User: The target is acylphosphatase, a small enzyme that hydrolyses acyl phosphates, and the binder is a nanobody.

Target sequence: MGSGGQGNVRAHVYVSGFVQGVGFRYSMLRVARAAGVRGWVRNLRDGRVEAVLEGPEDAVMRVIEWARRGPPGAWVERVEVVWEPYRGEFEGFEVVY

Starting nanobody: EVQLVESGGGLVQAGGSLRLSCAASGFTLSTYNSYWYRQAPGKEREWVAAIDIFGIIRYADSVKGRFTISRDNSKNTVYLQMNSLKPEDTAVYYCNVKDVLDDDEGNQYWGQGTQVTVSS

Computed backbone of the complex, before any changes:
Amino acid sequence: MGSGGQGNVRAHVYVSGFVQGVGFRYSMLRVARAAGVRGWVRNLRDGRVEAVLEGPEDAVMRVIEWARRGPPGAWVERVEVVWEPYRGEFEGFEVVY
Amino acid sequence: EVQLVESGGGLVQAGGSLRLSCAASGFTLSTYNSYWYRQAPGKEREWVAAIDIFGIIRYADSVKGRFTISRDNSKNTVYLQMNSLKPEDTAVYYCNVKDVLDDDEGNQYWGQGTQVTVSS
């Protein structure tokens, strides 16, 4: 599936490490909204953080690069990125459960 | 009333061991990440060890291989087993916990600290 004609991409992201209870989701929400990236982020029961990021490629990459460091107090071991066809299905960026 | 109470500190010779306990009351540790910090006189408080609610553990480089953090949810208590103690480990040790369920605005609690003194 092609982009929305503006270089829009979709990334499905999994973050591993000491990443829950450290402000990761809400920090990502702030970063994503500031970059104009849409989608969602949530805590998984296995201890990872999962996100879907849609938007201009540069903006999505900025959020991914931020996620490799995370907020202060996080210890990010790995960020797995799976590129998916852009869908344009989100109106904002939200923490979900 | 919410409390964290550290215990198990004391005077020990270099090379010895101590086990610190941090007992929580008034709330349940199972939804909190747990941390140990220490502060030597005249120095800034430094992080020592952490265990999250999933059992993922991290240590400061200065204590790796010598200290072990653990948690017993049935006793609502976090532990720090300290082996091969050095005079440089002398400090007041503090227990700290942070709520996982409310990342941005969650509760955070500190104990009053327990003194560890390691003689050469």

Where do they meet?

Reply: The target site includes strand residues Gly17, Phe18 and Trp75, the loop from Gln20 to Gly23, helix residues Arg25 and Tyr26, and the stretch from Arg45 to Gly47. Numbering is sequential along each chain and follows no antibody scheme. All structures here are predicted, and every verdict on binding is computed from their interfaces rather than measured.

User: The first candidate combines Arg58 to Gly in the nanobody's CDR2 with Asp103 to Gln in CDR3. What happens?

Reply: Arg58 rests against target Phe18 and Trp75. Asp103 hydrogen-bonds to the target's Gly21 backbone, touches Gly23 and Tyr26, and forms a salt bridge with Arg25. Predicted binding is greatly reduced, and no reliable pose emerges. Lost packing or lost charge pairing could be responsible, but the substitutions cannot be separated here.

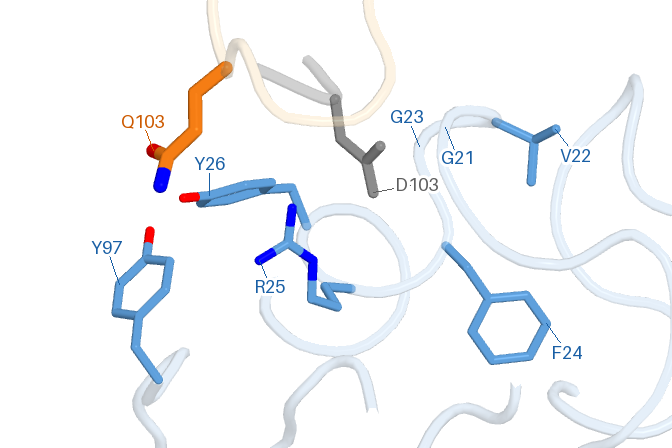
Asp103 to Gln, overlaid on the earlier pose near target Gly21, Arg25 and Tyr26, with the old side chain gray, the new one orange and target residues blue. Throughout, dashed lines are the polar contacts of just the one model drawn; a bond that most other predictions lack is treated as absent in the text.

User: What about Phe54 to Asn in CDR2?

Reply: Phe54 lies against target Gln20, Arg45, Asp46 and Gly47. The modelled interface deteriorates sharply from the start, leaving the nanobody's placement uncertain. A small amide probably cannot cover the surface that the ring spans.

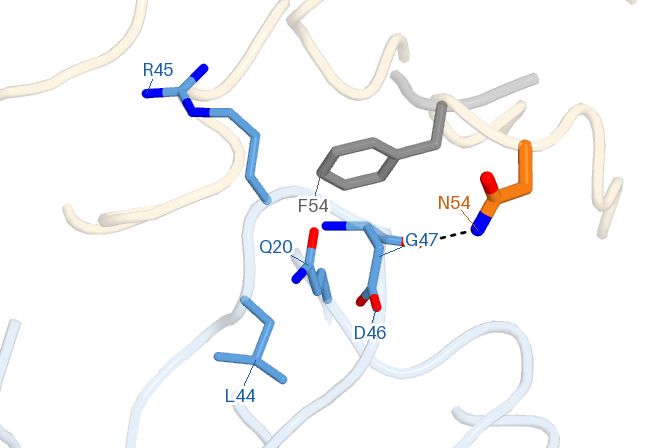
Phe54 to Asn beside target Gln20, Arg45, Asp46 and Gly47.

User: And Asp103 to Tyr alone?

Reply: This replaces the aspartate linking the target's Gly21 backbone and Arg25. The candidate is predicted to bind far more weakly, with no dependable pose. A bulky neutral ring likely fits poorly where a compact carboxylate meets the loop.

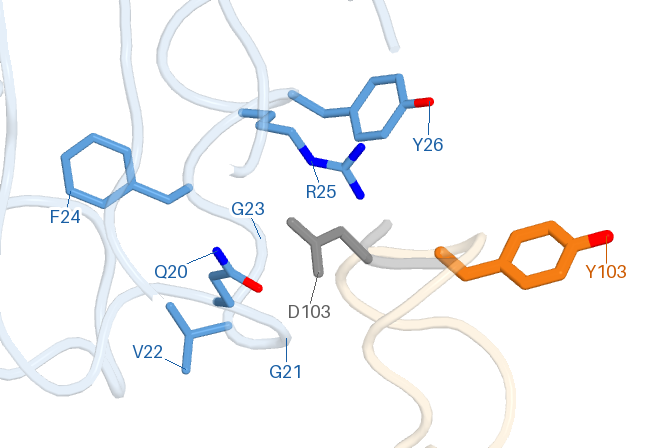
Asp103 to Tyr, overlaid on the earlier pose near target Gly21, Gly23 and Arg25.

User: How does Asn33 to Ile in CDR1 fare?

Reply: Asn33 touches target Phe18 and hydrogen-bonds to the Gln20 backbone. The modelled interaction gets much weaker, and no convincing complex forms. Isoleucine's side chain cannot make that hydrogen bond, which may explain the loss.

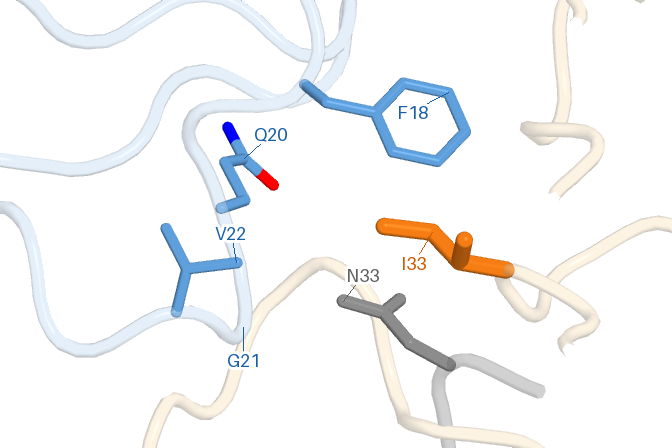
Asn33 to Ile near target Phe18 and Gln20.

User: What does Ile56 to Leu in CDR2 do?

Reply: Ile56 sits against target Gly17 and Phe18. Predicted binding is greatly improved, and this candidate becomes the current lead. Leucine touches the same residues, so the contacts do not explain the gain. Branching farther from the backbone may let it settle better against the strand.

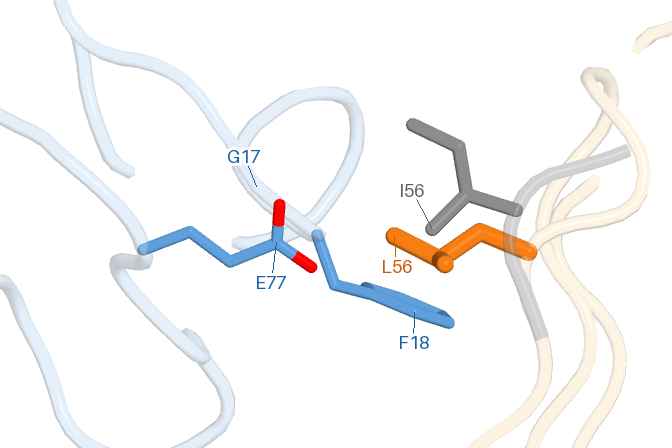
Ile56 to Leu beside target Gly17 and Phe18.

User: On that lead, what about Val100 to Glu in CDR3?

Reply: Val100 contacts target Gln20 and Gly21. The candidate is far inferior by the score and has no trustworthy pose. A longer, charged side chain is probably hard to accommodate so close to the loop.

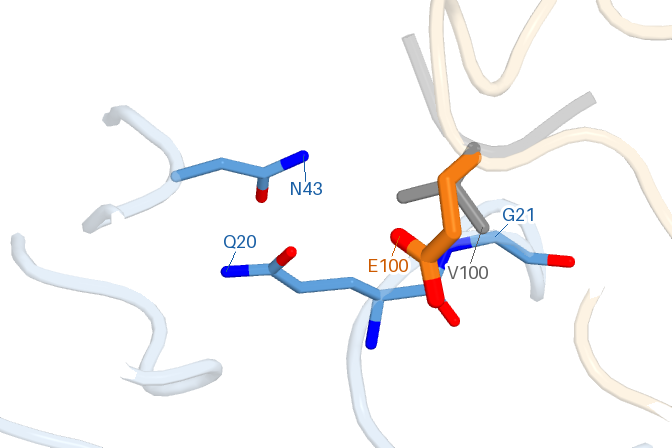
Val100 to Glu near target Gln20, Gly21 and Asn43.

User: And Leu101 to Glu, next door?

Reply: Leu101 only grazes target Arg25. The modelled interface improves, so Glu101 joins Leu56 in the current lead. It forms a salt bridge with Arg25 and hydrogen-bonds to it through its own backbone. Complementary charge likely turns a marginal contact into a useful one.

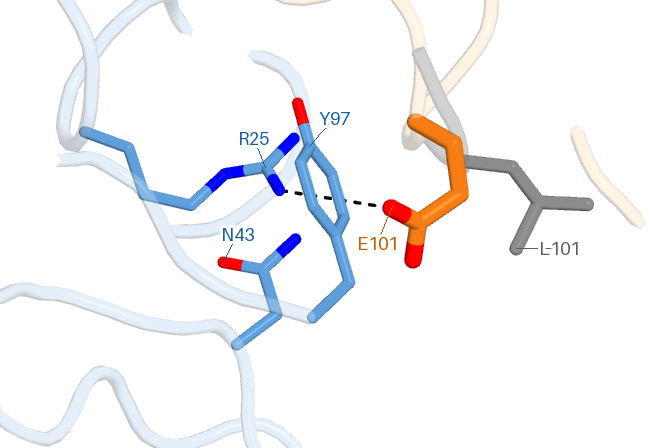
Leu101 to Glu near target Arg25, Asn43 and Tyr97.

User: What happens with Asn33 to Lys?

Reply: Asn33 supplies the contact with target Phe18 and the hydrogen bond to the Gln20 backbone. Predicted binding is severely reduced, with no settled placement. Lysine can donate hydrogen bonds, so this result and the isoleucine one suggest that the short, neutral amide matters.

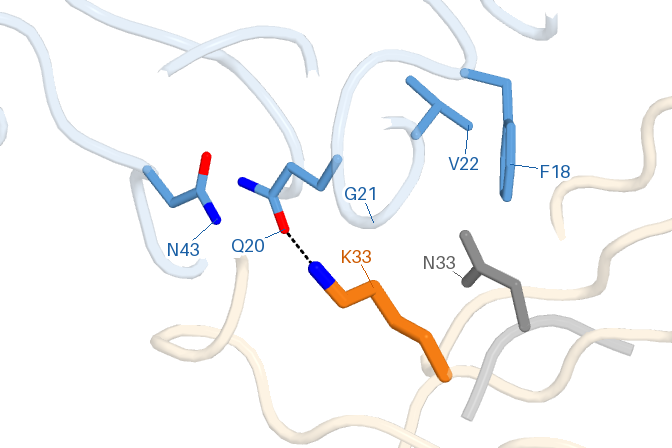
Asn33 to Lys near target Phe18, Gln20 and Gly21.

User: How about Asp52 to Val in CDR2?

Reply: Asp52 borders target Phe18. The modelled interaction gets far weaker, and the pose becomes unreliable. The contact alone does not explain this, since valine might seem suited to an aromatic neighbour. Perhaps aspartate's polar group helps shape CDR2.

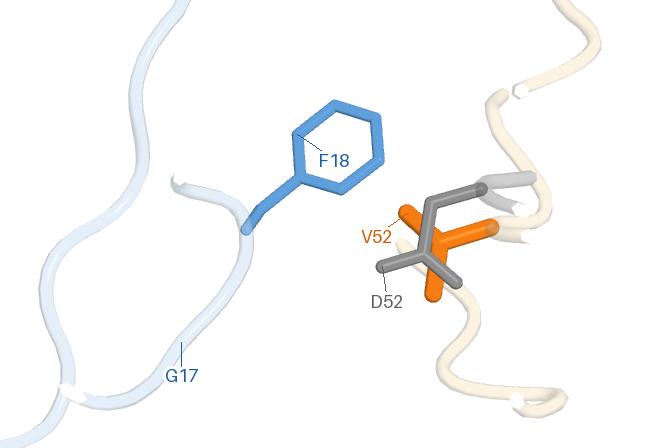
Asp52 to Val beside target Gly17 and Phe18.

User: What about Arg58 to Lys together with Asp104 to Phe in CDR3?

Reply: In the current lead, Arg58 contacts target Trp75, while Asp104 just brushes Tyr26. The candidate is predicted to bind more tightly, and both substitutions carry forward. Lys58 keeps the Trp75 contact and adds a salt bridge with target Glu77, while Phe104 lies against Tyr26. Either change could account for the gain.

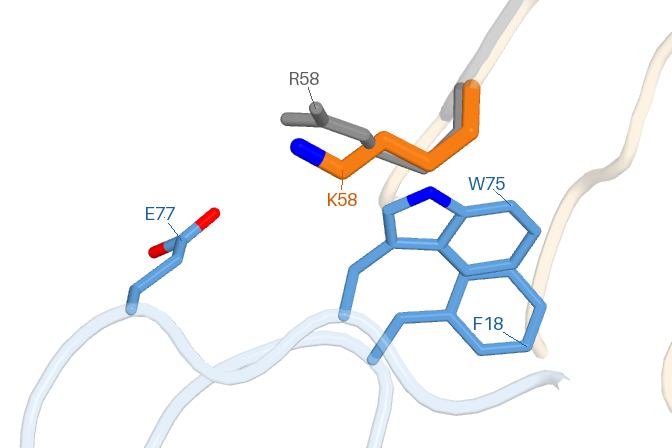
Arg58 to Lys near target Phe18, Trp75 and Glu77.

User: What does Phe104 to Ser do, then?

Reply: Phe104 rests on Tyr26 in the target helix. Predicted binding is essentially unchanged, and the current lead keeps phenylalanine. Serine also contacts Tyr26, so an aromatic ring appears unnecessary here.

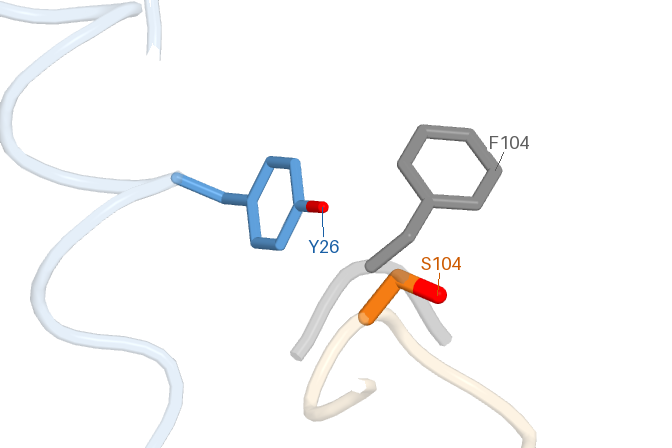
Phe104 to Ser beside target Tyr26.

User: And Asp52 to Thr with Phe54 to Gly?

Reply: Asp52 touches target Phe18, and Phe54 covers Gln20, Asp46 and Gly47. The pair is inferior by the score. Thr52 still meets Phe18, but Gly54 hardly reaches Asp46. Binder Ile53, Leu56 and Lys58 gain contacts with target Gly47, Glu77 and Phe18, respectively, while binder Asn33 loses Phe18 and Gln20, and Val100 loses Gly21. Removing the ring may let the nanobody shift, though neither substitution is isolated.

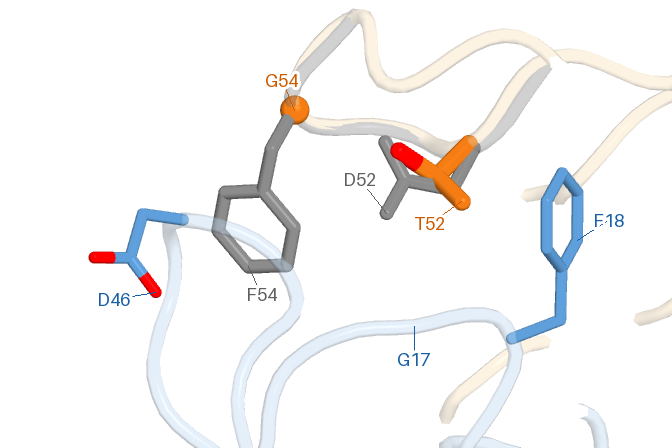
Asp52 to Thr and Phe54 to Gly near target Gly17, Phe18 and Asp46, with the old binder overlaid on the new pose.

User: How does Asp103 to Lys fare?

Reply: In the current lead, Asp103 touches target Gly23, hydrogen-bonds to its backbone and pairs with Arg25. The modelled interface deteriorates. Lys103 instead contacts target Tyr97 and makes a backbone hydrogen bond to Tyr26, which binder Phe104 no longer touches. Binder Val100 and Glu101 gain hydrogen bonds to target Arg25 and Asn43, respectively, but these apparently cannot replace the carboxylate's interactions.

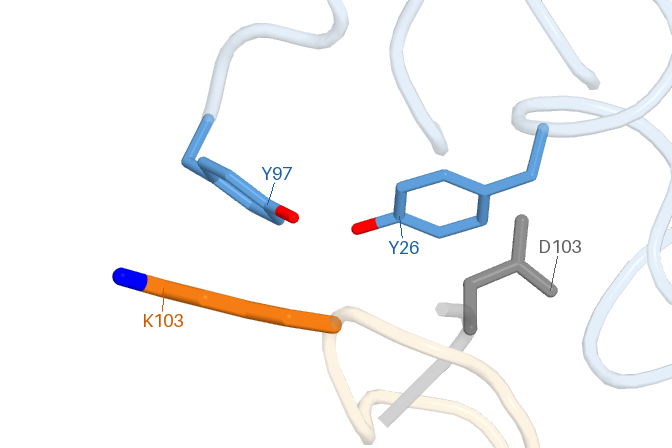
Asp103 to Lys near target Tyr26 and Tyr97, with the old binder overlaid on the new pose.

User: What about Phe54 to Val?

Reply: The ring spans target Gln20, Asp46 and Gly47. With valine, predicted binding is reduced. Val54 only skims target Arg45, Asp46 and Gly47. Binder Val100 gains backbone hydrogen bonds to target Arg25 and Asn43, while Asp103 loses its bond to target Gly23. Like asparagine and glycine, valine is probably too small for this patch.

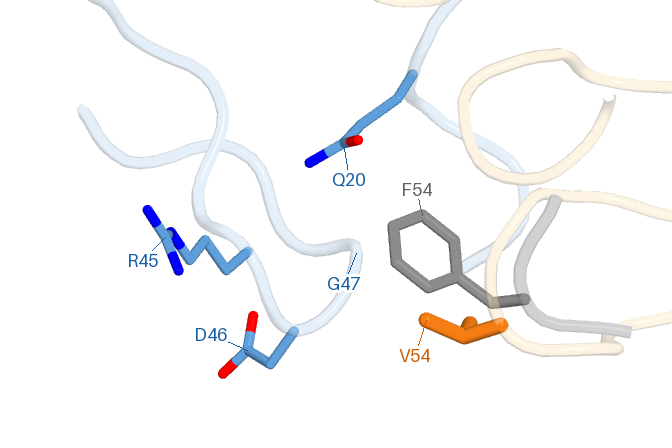
Phe54 to Val beside target Gln20, Arg45, Asp46 and Gly47.

User: And Leu56 to Tyr?

Reply: Leu56 lies against target Gly17 and Phe18. This candidate is predicted to bind much more weakly. Tyrosine keeps both contacts and reaches target Glu77, and binder Phe54 picks up target Arg45, so lost contacts are not the explanation. The large ring may fit awkwardly against the strand.

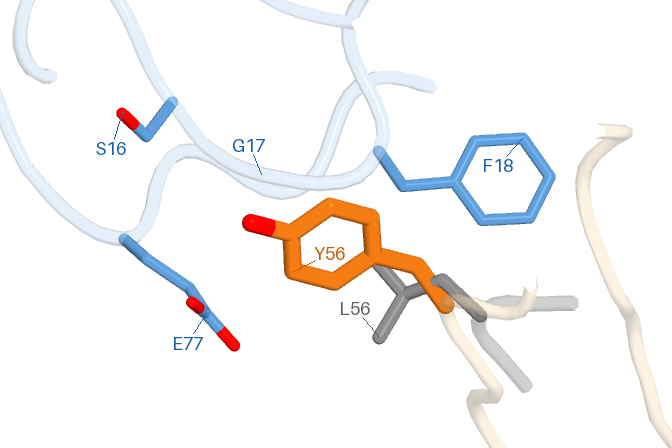
Leu56 to Tyr near target Gly17, Phe18 and Glu77.

User: What does Asp52 to Val do now that Lys58 and Phe104 are present?

Reply: Asp52 still adjoins target Phe18. Again the modelled interface deteriorates badly, with no credible pose. The candidate carrying similarly shaped threonine does keep a pose, hinting that polarity matters, although its accompanying Gly54 clouds the comparison.

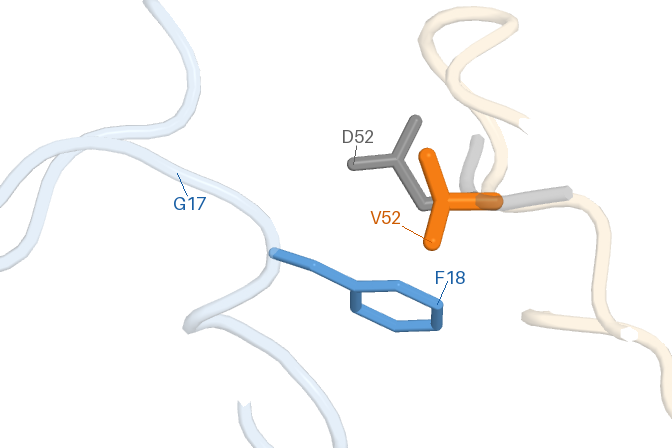
Asp52 to Val with target Gly17 and Phe18.

User: How about Glu105 to Pro in CDR3?

Reply: Glu105 has no consistent contact with the target. The candidate is superior by the score and becomes the current lead. Proline makes no lasting contact either, so any explanation is indirect: it may stiffen CDR3 in a useful shape, or removing the charge may help.

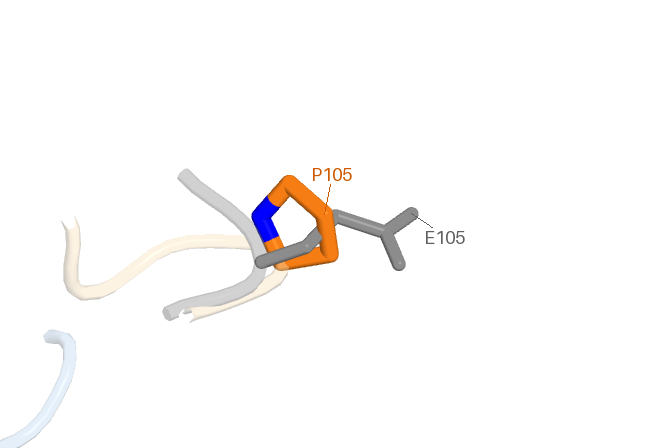
Glu105 to Pro, with no target residue close enough to show.

User: Which design is best overall?

Reply: The one combining Ile56 to Leu, Arg58 to Lys, Leu101 to Glu, Asp104 to Phe and Glu105 to Pro. Its predicted binding is greatly improved over the start, and its interface is modelled with confidence.

Final sequence: EVQLVESGGGLVQAGGSLRLSCAASGFTLSTYNSYWYRQAPGKEREWVAAIDIFGLIKYADSVKGRFTISRDNSKNTVYLQMNSLKPEDTAVYYCNVKDVEDDFPGNQYWGQGTQVTVSS

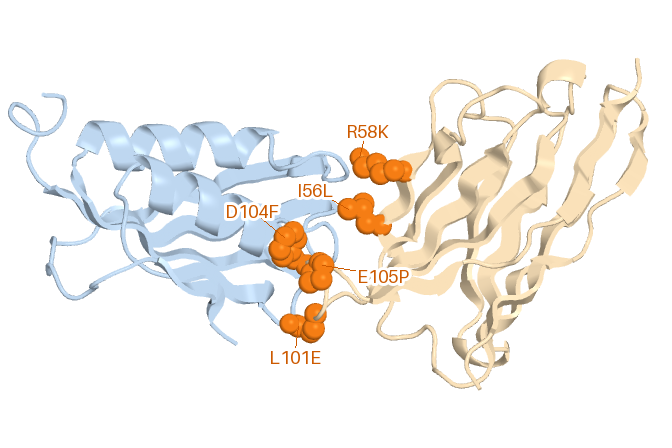
The whole final complex, with the target pale blue, the binder pale orange and side chains that differ from the start as orange spheres.

User: What does this target want from a binder?

Reply: The predictions favor surrounding target Phe18 with binder Asn33, Tyr35, Ala50, Asp52 and Leu56. They prefer a short amide at 33 to bond with the target's Gln20 backbone, aspartate at 52, and leucine over isoleucine or tyrosine at 56. Binder Phe54 supplies a broad ring across target Gln20 and Arg45 to Gly47. Binder Trp47 and Lys58 meet target Trp75, though the salt bridge to Glu77 is absent from the final model.

In CDR3, the predictions favor compact Val100 against the target loop and acidic residues at 101 and 103 to pair with target Arg25, with Asp103 also bonding to the backbone from Gly21 to Gly23. Position 104 accepts phenylalanine or serine, and proline suits 105.

They argue against shrinking Phe54, replacing Asn33 or Asp103, and placing valine at 52, tyrosine at 56 or glutamate at 100.